The target is a chemotaxis protein with the sequence: MNAQRRNLIKAVLADLADLRGRVETIQSEEQDAFDNMPESLQATERGQANEAASEALDEALSAFDEIGSSLNEAMA

Starting antibody Fv (heavy chain H: and light chain L:, each numbered sequentially; target residues carry no prefix): VH: EVKLVESGGGLVKPGGSLKLSCAASGFTFSHFWMSWVRQSPEKRLEWVAEVSPYGKNKYYPDTVTGRFTISRDNAKNILYLEMSSLRSEDTAMYYCTRGLPRFTALPRFAYWGQGTLVTVSA VL: DILLTQSPASLSASVGETVTITCRASENVLKFLAWYQQKQGKSPQLLVYNANNLHEGVPSRFSGSGSDTQFSLKINTLQPEDFGTYYCQHNLFLDVTFGGGTKLEIK

Here is the predicted structure of the unmutated complex.
């Protein structure tokens, strides 16, 4: 791994961190929307869809972390 | 107010096992990534485990991989750390931690419990 | 592995002084550097995240600065409650590292 490629990977990591932050904000808003529903609405199909979306975004955030870890390992 | 209370520490012989617990309150537990951080007698801090809000994704450093297992019970608001094959270098104060709500690239250790002491000695 | 080197390892200062402690990373860590305070017999407490953002409830006499490999924590007008140990910490994705600490003692 040379210095030029290491610098390119660092730029990618910065972009990945920004994208992960955008996804995390979307998840936070989805979780807040669910939490702000009355309990009766939380049990509805719409309320359950909000929770399922937040769970799927949790999986997406985990994937970002794994990509970032692999890129860090490549620079070592 | 975020509150984290650890328990389950104690004295154990090398090769032994312990299970730590962390009771959480003051926030919606199921919405947060949770972690364990330990502090050695030399005051060195080391992250040792992290688990996703739904408990499906678990991460560890190489120093504990295969020996420690993080888990959570979202119905009871309890975080766990199961430790096996304990070594003298695992002697530390173990802290339960919660991150900031929006960004895991930020410090995942925004709120800390008071810790529980694990001592591994013959 | 990324190493975080804190300077100085210990520091003596008087109430009312302004002090600066530093953290140097062995590789570029972008802005992803946090500072913690640990008072004697207590758990660590988050002070600063993303190099220069104060955590809620942290007094404005604390400030963080820097990027890439060089970071500083500045404490203006030290108060008696500011004595203790300060740690820098980096995490980005699964890469998590703590500094060795800087002990701030009363002169």
């Amino acid at each position: 791994m040379n210095a030029q490629r290491r610098n390119l990977i660092k730029a990618v990591l910065a972009d990945l961190a920004d994208l992960r932050g955008r996804v995390e904000t979307i998840q936070s808003e989805e979780q807040d929307a669910f939490d702000n529903m009355p309990e009766s609405l939380q049990a509805t199909e719409r309320g359950q869809a909000n929770e399922a979306a937040s769970e799927a975004l949790d999986e997406a955030l985990s994937a970002f972390d794994e990509i970032g870890s692999s890129l860090n390992e490549a620079m070592a | 107010e975020v509150k984290l209370v650890e328990s389950g520490g104690g004295l154990v012989k090398p090769g032994g096992s312990l299970k730590l617990s962390c009771a959480a309150s003051g926030f919606t537990f199921s919405h947060f990534w949770m972690s364990w951080v330990r502090q050695s007698p030399e005051k060195r801090l080391e992250w040792v485990a992290e688990v996703s809000p739904y408990g499906k994704n678990k991460y560890y450093p190489d120093t504990v991989t295969g020996r420690f297992t993080i888990s959570r019970d979202n119905a009871k608001n309890i975080l766990y750390l199961e430790m096996s094959s304990l070594r003298s270098e695992d002697t530390a104060m173990y802290y339960c931690t919660r991150g900031l709500p929006r960004f895991t690239a930020l410090p995942r250790f925004a709120y800390w419990g008071q810790g529980t002491l694990v001592t591994v000695s013959a | 592995d990324i190493l975080l080197t804190q300077s100085p390892a210990s520091l003596s200062a008087s109430v009312g002084e302004t002090v600066t402690i530093t953290c140097r990373a062995s590789e570029n860590v972008l802005k992803f550097l946090a500072w913690y305070q640990q008072k004697q017999g207590k758990s660590p407490q988050l002070l600063v995240y993303n190099a220069n953002n104060l955590h809620e409830g942290v007094p404005s006499r604390f400030s963080g600065s820097g990027s890439d490999t060089q970071f500083s924590l500045k404490i203006n007008t030290l108060q008696p409650e500011d004595f203790g140990t300060y740690y820098c910490q980096h995490n980005l994705f699964l890469d998590v590292t703590f500094g060795g600490g800087t002990k701030l003692e009363i002169k």

All structures and binding effects described here are computed predictions, not measurements.

## Mutant 1: H:R102Y + L:L94S

In the starting design, H:R102 in CDR-H3 only grazes G21, E24, T25 and S28, while L:L94 in CDR-L3 rests against D65 and S69. The double mutant is expected to be a weaker binder, so the start remains the running best. The mutant cannot be placed reliably on the target, and the effects of the two changes cannot be separated.

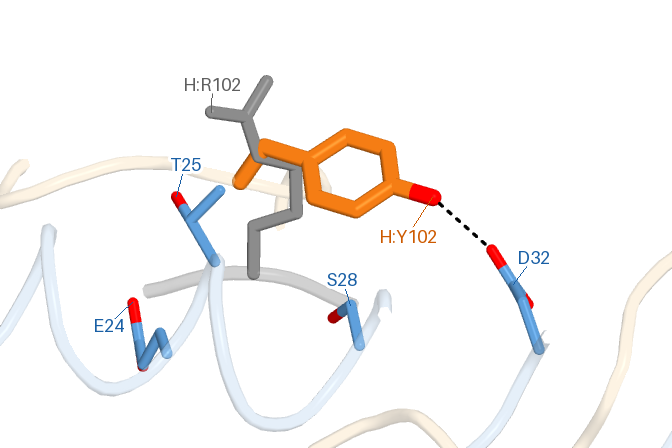
H:R102Y near E24, T25, S28 and D32, with the old side chain gray, the new one orange and target residues blue. The close-ups each come from a single predicted structure, whose polar contacts are dashed; a bond that most other predictions lack is treated as absent in the text.

## Mutant 2: H:S30R + H:Y54F

H:S30 in CDR-H1 has no consistent partner, and H:Y54 in CDR-H2 lies against E55 and D58. Together the changes give a large predicted gain, and this mutant becomes the running best. H:R30 forms a salt bridge with E51, while H:F54 keeps the tyrosine's packing and extends it to S54. A long cation plausibly suits this acidic region, and the ring appears not to need its hydroxyl, but neither change can be credited alone.

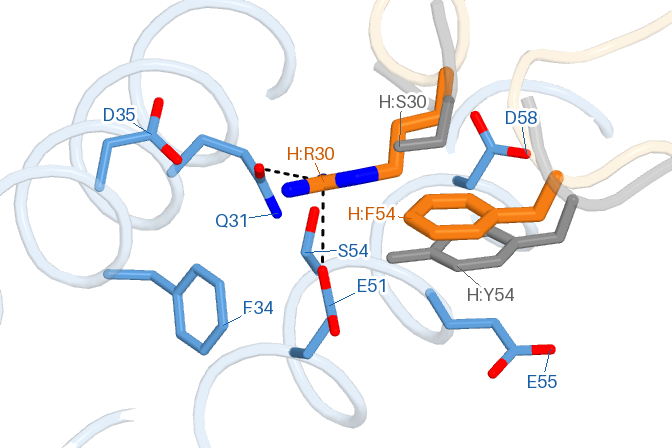
H:S30R and H:Y54F with Q31, D35, E51, S54, E55 and D58.

## Mutant 3: L:L94N

The leucine lying against D65 and S69 becomes a polar residue of similar size. This is computed to be strongly unfavorable, and leucine stays. L:N94 hydrogen-bonds to S69 and N72 and still packs against S69, but leaves D65. Elsewhere, L:E27 pairs with K10 and the L:L92 backbone bonds to N72, while H:F54 loses S54 and the hydrogen bonds from H:N57 to E59 and H:Y59 to E66 disappear. The added polar contacts apparently do not make up for the lost packing and heavy-chain bonds.

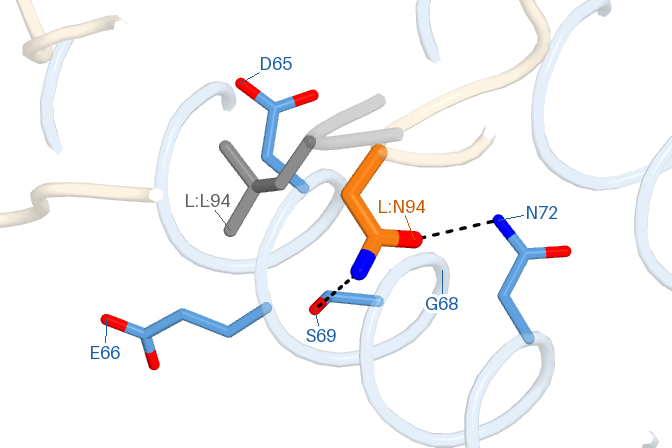
L:L94N beside D65, S69 and N72.

## Mutant 4: H:Y59D + H:F103L + L:F32W

H:Y59 in CDR-H2 packs against and hydrogen-bonds to E66, H:F103 in CDR-H3 brushes E24 and S28, and L:F32 in CDR-L1 covers A17. The result is a large predicted loss against the running best, with no dependable model of the complex. An aspartate near E66 could be repelled, although the other changes may also contribute.

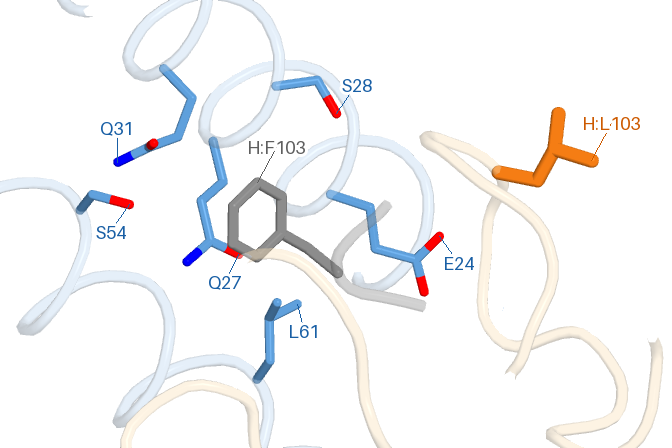
H:F103L, overlaid on the running best's pose, near E24, Q27, S28 and Q31.

## Mutant 5: H:W33R + H:F54H + L:F93H

H:W33 in CDR-H1 contacts S62, and H:F54 lies across S54, E55 and D58. L:F93 in CDR-L3 nestles among L13, L16, A17, R20, F64, D65 and G68. This mutant is expected to be a much weaker binder and is dropped. Its binding geometry is uncertain, but making all three aromatic side chains more polar probably sacrifices packing, including that in the largely nonpolar site around L:F93.

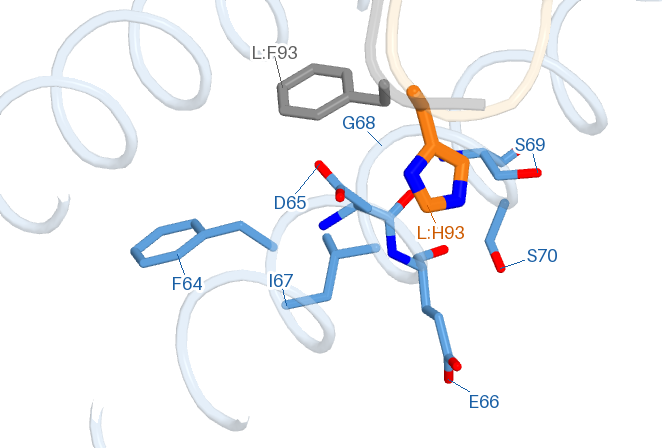
L:F93H, superimposed on the running best's pose, with F64, D65, G68 and S69.

## Mutant 6: H:F54S

The ring that spans S54, E55 and D58 is reduced to a serine. A large predicted loss follows, and phenylalanine is retained. No reliable complex emerges, but the single change shows that this position matters. Serine is probably too small and polar to cover this stretch of target helix.

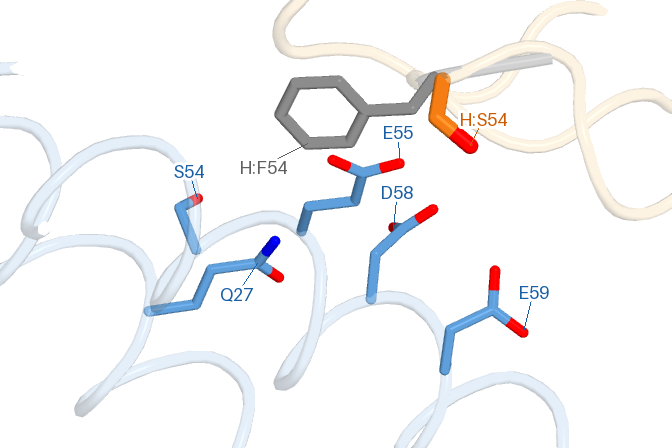
H:F54S, placed on the running best's pose, facing S54, E55 and D58.

## Mutant 7: H:S52E

H:S52 in CDR-H2 hydrogen-bonds to D58 in the running best. Glutamate here is computed to be highly unfavorable and is not kept. H:E52 bonds to S62 but presses against D58, bringing negative charges together. H:K56 gains a salt bridge with E59, while H:Y59 loses its hold on E66. Repulsion from D58 is the likely cause of the loss.

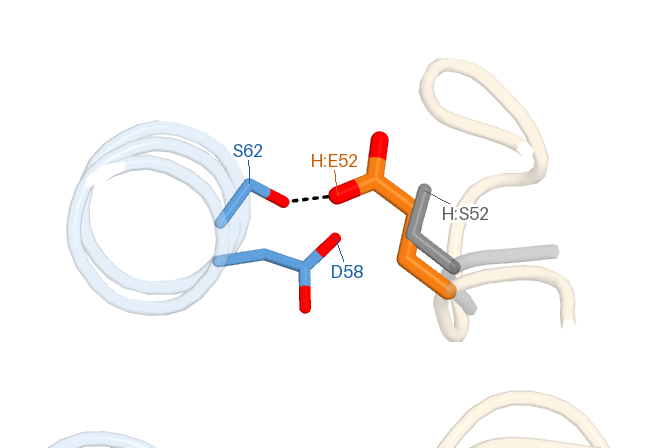
H:S52E next to D58 and S62.

## Mutant 8: H:T104V

H:T104 in CDR-H3 makes only glancing contact with E24 in the running best, and valine swaps its hydroxyl for a methyl group. The outcome is a predicted loss, so threonine stays. H:V104 has no persistent target contact. The hydroxyl may be useful, but the contacts do not explain why.

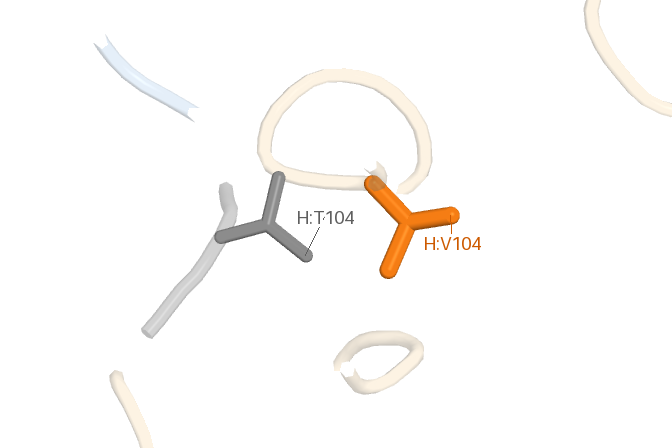
H:T104V, with the earlier binder overlaid on the new pose and no target residue close enough to draw.

## Mutant 9: H:F54N

An amide takes the place of the ring lying over S54, E55 and D58. The mutant is expected to bind far more weakly than the running best, and its placement is uncertain. As with serine, the ability to form hydrogen bonds seems a poor substitute for a broad ring, even against polar target residues.

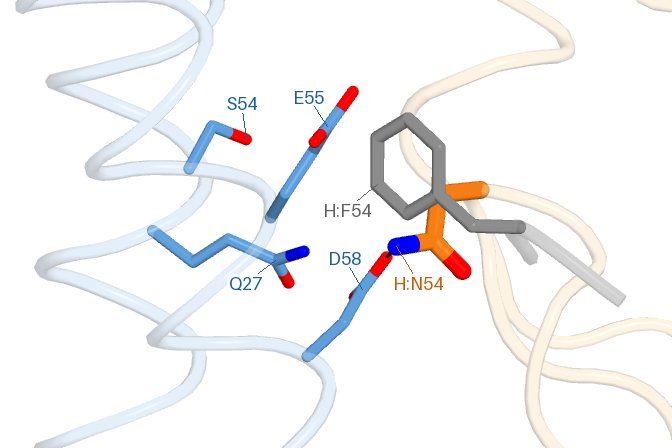
H:F54N with Q27, S54, E55 and D58.

## Mutant 10: H:K56R + L:E27Q

H:K56 in CDR-H2 forms a salt bridge with E55, and L:E27 in CDR-L1 just reaches K10. These conservative changes produce a large predicted loss and are discarded. Without a trustworthy complex, the cause is unresolved. The bulkier arginine may fit poorly, or neutralizing L:E27 may weaken attraction to the target's basic residues.

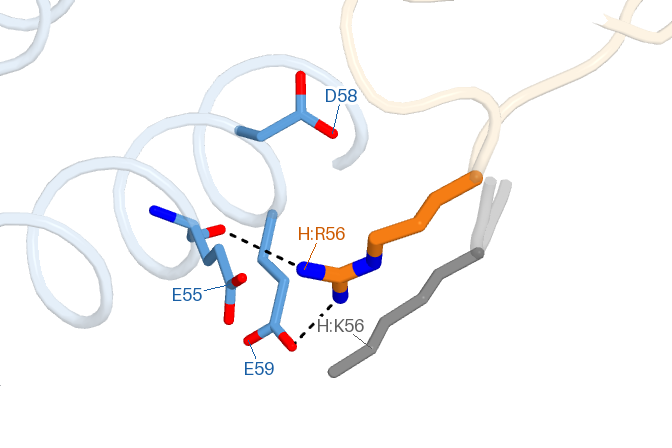
H:K56R near E55, D58 and E59.

## Mutant 11: H:T104D

The threonine at the edge of E24 now becomes aspartate. The change is computed to be strongly unfavorable, leaving the running best as it is. H:D104 finds no stable partner, and L:L94 loses its packing against D65. Since neutral valine also fares worse, threonine may support the loop's shape, with a negative charge near E24 perhaps adding a further penalty.

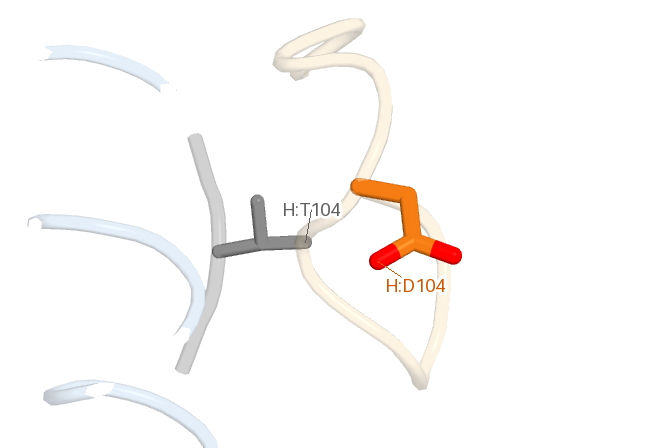
H:T104D, with the earlier binder superimposed on the new pose and no target residue within drawing range.

## Mutant 12: L:N28D + L:F93L

L:N28 in CDR-L1 lies against K10 and bonds to it through its own backbone, while L:F93 fills the site that includes L13, L16, A17 and F64. A much weaker binder is expected, and neither change is kept. The new contacts cannot be assigned with confidence. Leucine may fill the site less well than a flat ring, though the aspartate could share responsibility.

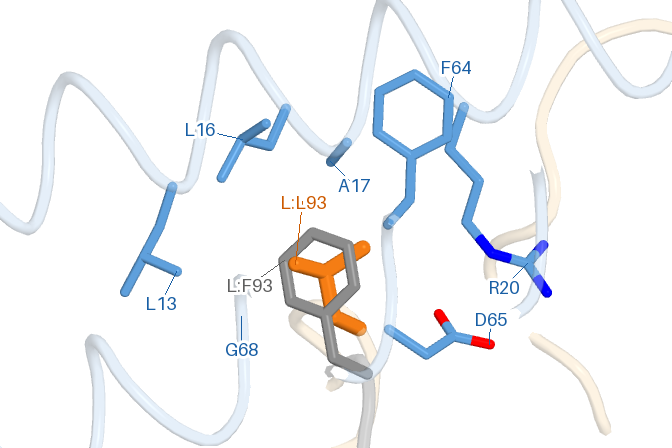
L:F93L among L13, L16, A17, R20, F64, D65 and G68.

## Mutant 13: H:S52T + L:F32K

These changes alter the serine bonded to D58 and the phenylalanine resting on A17. The pair brings a large predicted loss relative to the running best and yields no well-defined complex. Lysine is probably a poor partner for the nonpolar A17, and threonine's branch near the backbone may disturb CDR-H2. Neither effect is isolated.

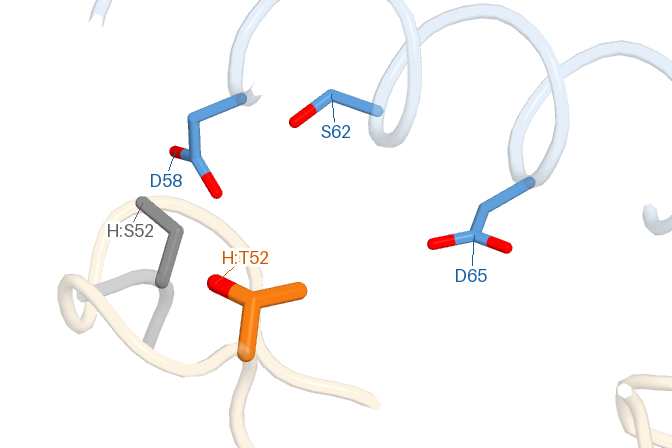
H:S52T with D58, S62 and D65.

## Mutant 14: H:S52L + H:F54G + H:Y59V

All three positions lie in CDR-H2, where H:S52 bonds to D58, H:F54 covers S54, E55 and D58, and H:Y59 engages E66. The combination is computed to be very unfavorable and is set aside. No convincing binding mode is found. Removing the H:F54 ring fits the earlier losses at that position, and losing both hydroxyls may add to the cost.

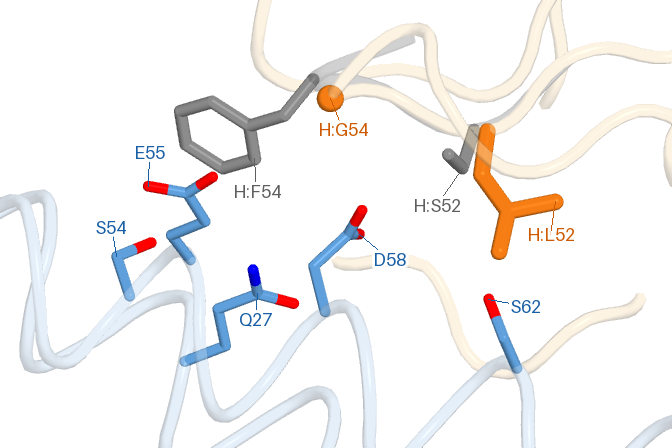
H:F54G and H:S52L, overlaid on the running best's pose, near S54, E55, D58 and S62.

## Mutant 15: L:L30Q + L:L94R

L:L30 in CDR-L1 sits against A14, and L:L94 against D65 and S69. The mutant is expected to be a weaker binder, so both leucines remain. L:Q30 packs against K10 and bonds to its backbone. L:R94 keeps the D65 packing, forms salt bridges with D65 and E66, and hydrogen-bonds to S69 and the D65 backbone.

Elsewhere, L:E27 pairs with K10, the L:L92 backbone bonds to N72, L:F32 shifts from A17 to A14, and H:Y59 loses E66. As with L:L94N, extra polar contacts seem not to offset the interactions they displace.

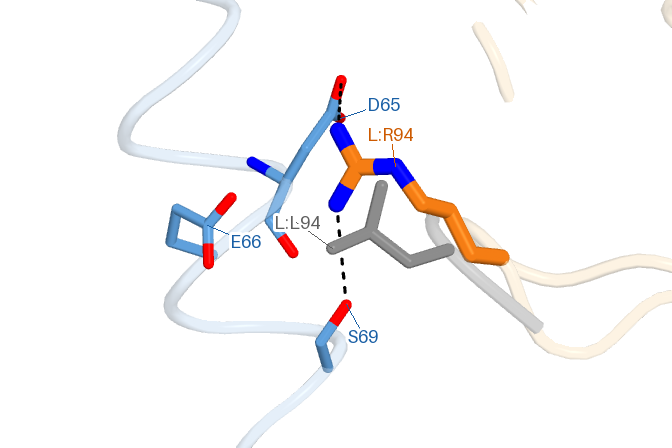
L:L94R beside D65, E66 and S69.

## Mutant 16: H:P53R

H:P53 in CDR-H2 rests against D58. Arginine here gives a predicted gain, and the mutant becomes the running best. H:R53 forms salt bridges with E24 and D58, packs against Q27 and D58, and hydrogen-bonds to Q27 and, through its own backbone, to D58. H:W33 also gains a hydrogen bond to D58 and packing against L61. The benefit probably comes from a long cation reaching between acidic residues, together with a backbone NH that proline lacks.

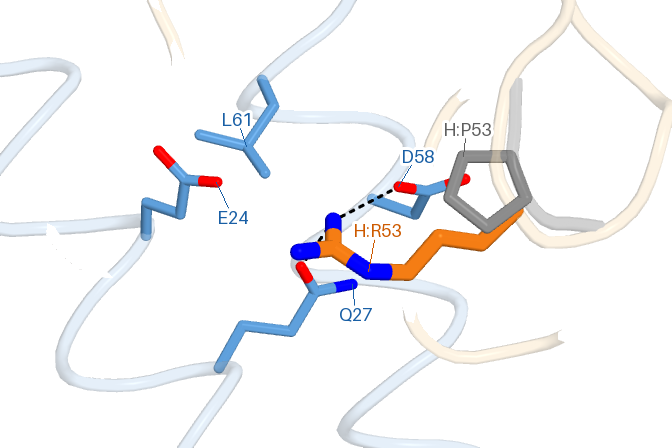
H:P53R with E24, Q27, D58 and L61.

## Mutant 17: H:S52Y + H:P101K + L:N28E

In the new running best, H:S52 only skims D58, H:P101 in CDR-H3 has no regular target contact, and L:N28 holds K10 by packing and a backbone hydrogen bond. The combination is computed to be favorable and is carried forward. H:Y52 lies against D58 and S62 and hydrogen-bonds to D65. H:K101 finds no lasting partner, and L:E28 scarcely reaches K10.

H:R53 gains hydrogen bonds to S54, and H:R102 forms a salt bridge with D35, while H:R30 and H:H31 lose their bonds to D35 and H:W33 leaves S62. The tyrosine's contacts are a plausible source of the gain, but its share cannot be separated from the other changes.

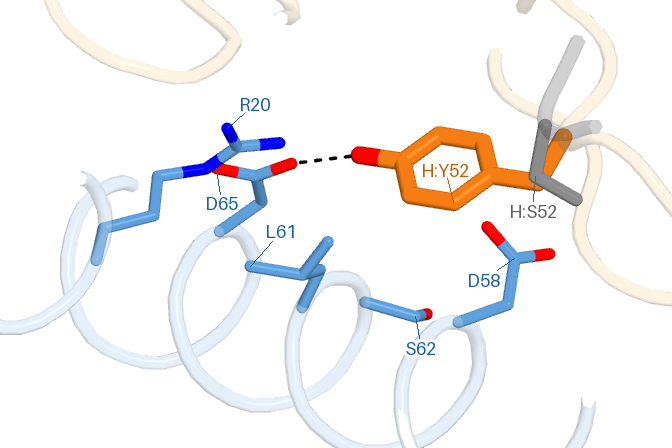
H:S52Y near R20, D58, L61, S62 and D65.

## What the predictions favor

The overall best design carries H:S30R + H:S52Y + H:P53R + H:Y54F + H:P101K + L:N28E. Its interface is modelled with confidence, and it is expected to be a much stronger binder than the start.

Final sequence: VH: EVKLVESGGGLVKPGGSLKLSCAASGFTFRHFWMSWVRQSPEKRLEWVAEVYRFGKNKYYPDTVTGRFTISRDNAKNILYLEMSSLRSEDTAMYYCTRGLKRFTALPRFAYWGQGTLVTVSA VL: DILLTQSPASLSASVGETVTITCRASEEVLKFLAWYQQKQGKSPQLLVYNANNLHEGVPSRFSGSGSDTQFSLKINTLQPEDFGTYYCQHNLFLDVTFGGGTKLEIK

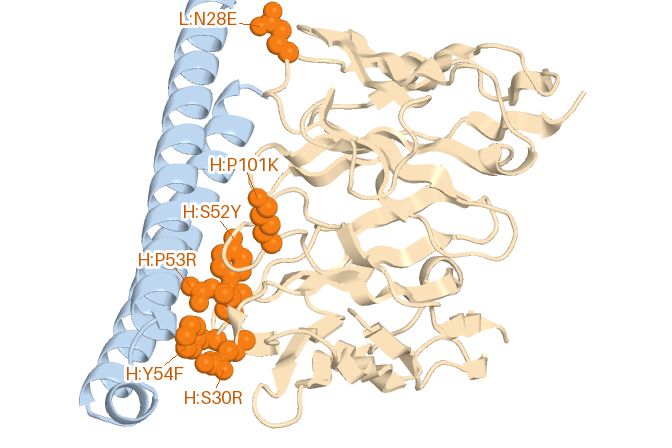
The final complex, with the target pale blue, the binder pale orange and side chains that differ from the start as orange spheres.

Along the target's acidic helical face, the predictions favor cations interspersed with aromatic rings. H:R30, H:K56 and H:R53 pair with E51, E55 and D58, respectively, with H:P53R the only gain traced to a single change. H:W33, H:Y52 and H:Y59 combine packing with hydrogen bonds between D58 and E66, and the case for a ring is clearest at H:F54. In CDR-H3, H:R102 pairs with D32 and D35, H:F103 covers Q27, S28 and Q31, and H:T104 is preferred over valine or aspartate.

On the light chain, the predictions favor keeping hydrophobic side chains: L:F93 in the site around L13, L16 and A17, L:L30 on A14, L:F32 on A17, and L:L94 on D65 and S69. Of these, only L:L94 is tested alone. The predictions disfavor an acid beside D58, small or polar replacements for H:F54, and trading hydrophobic packing for additional polar contacts.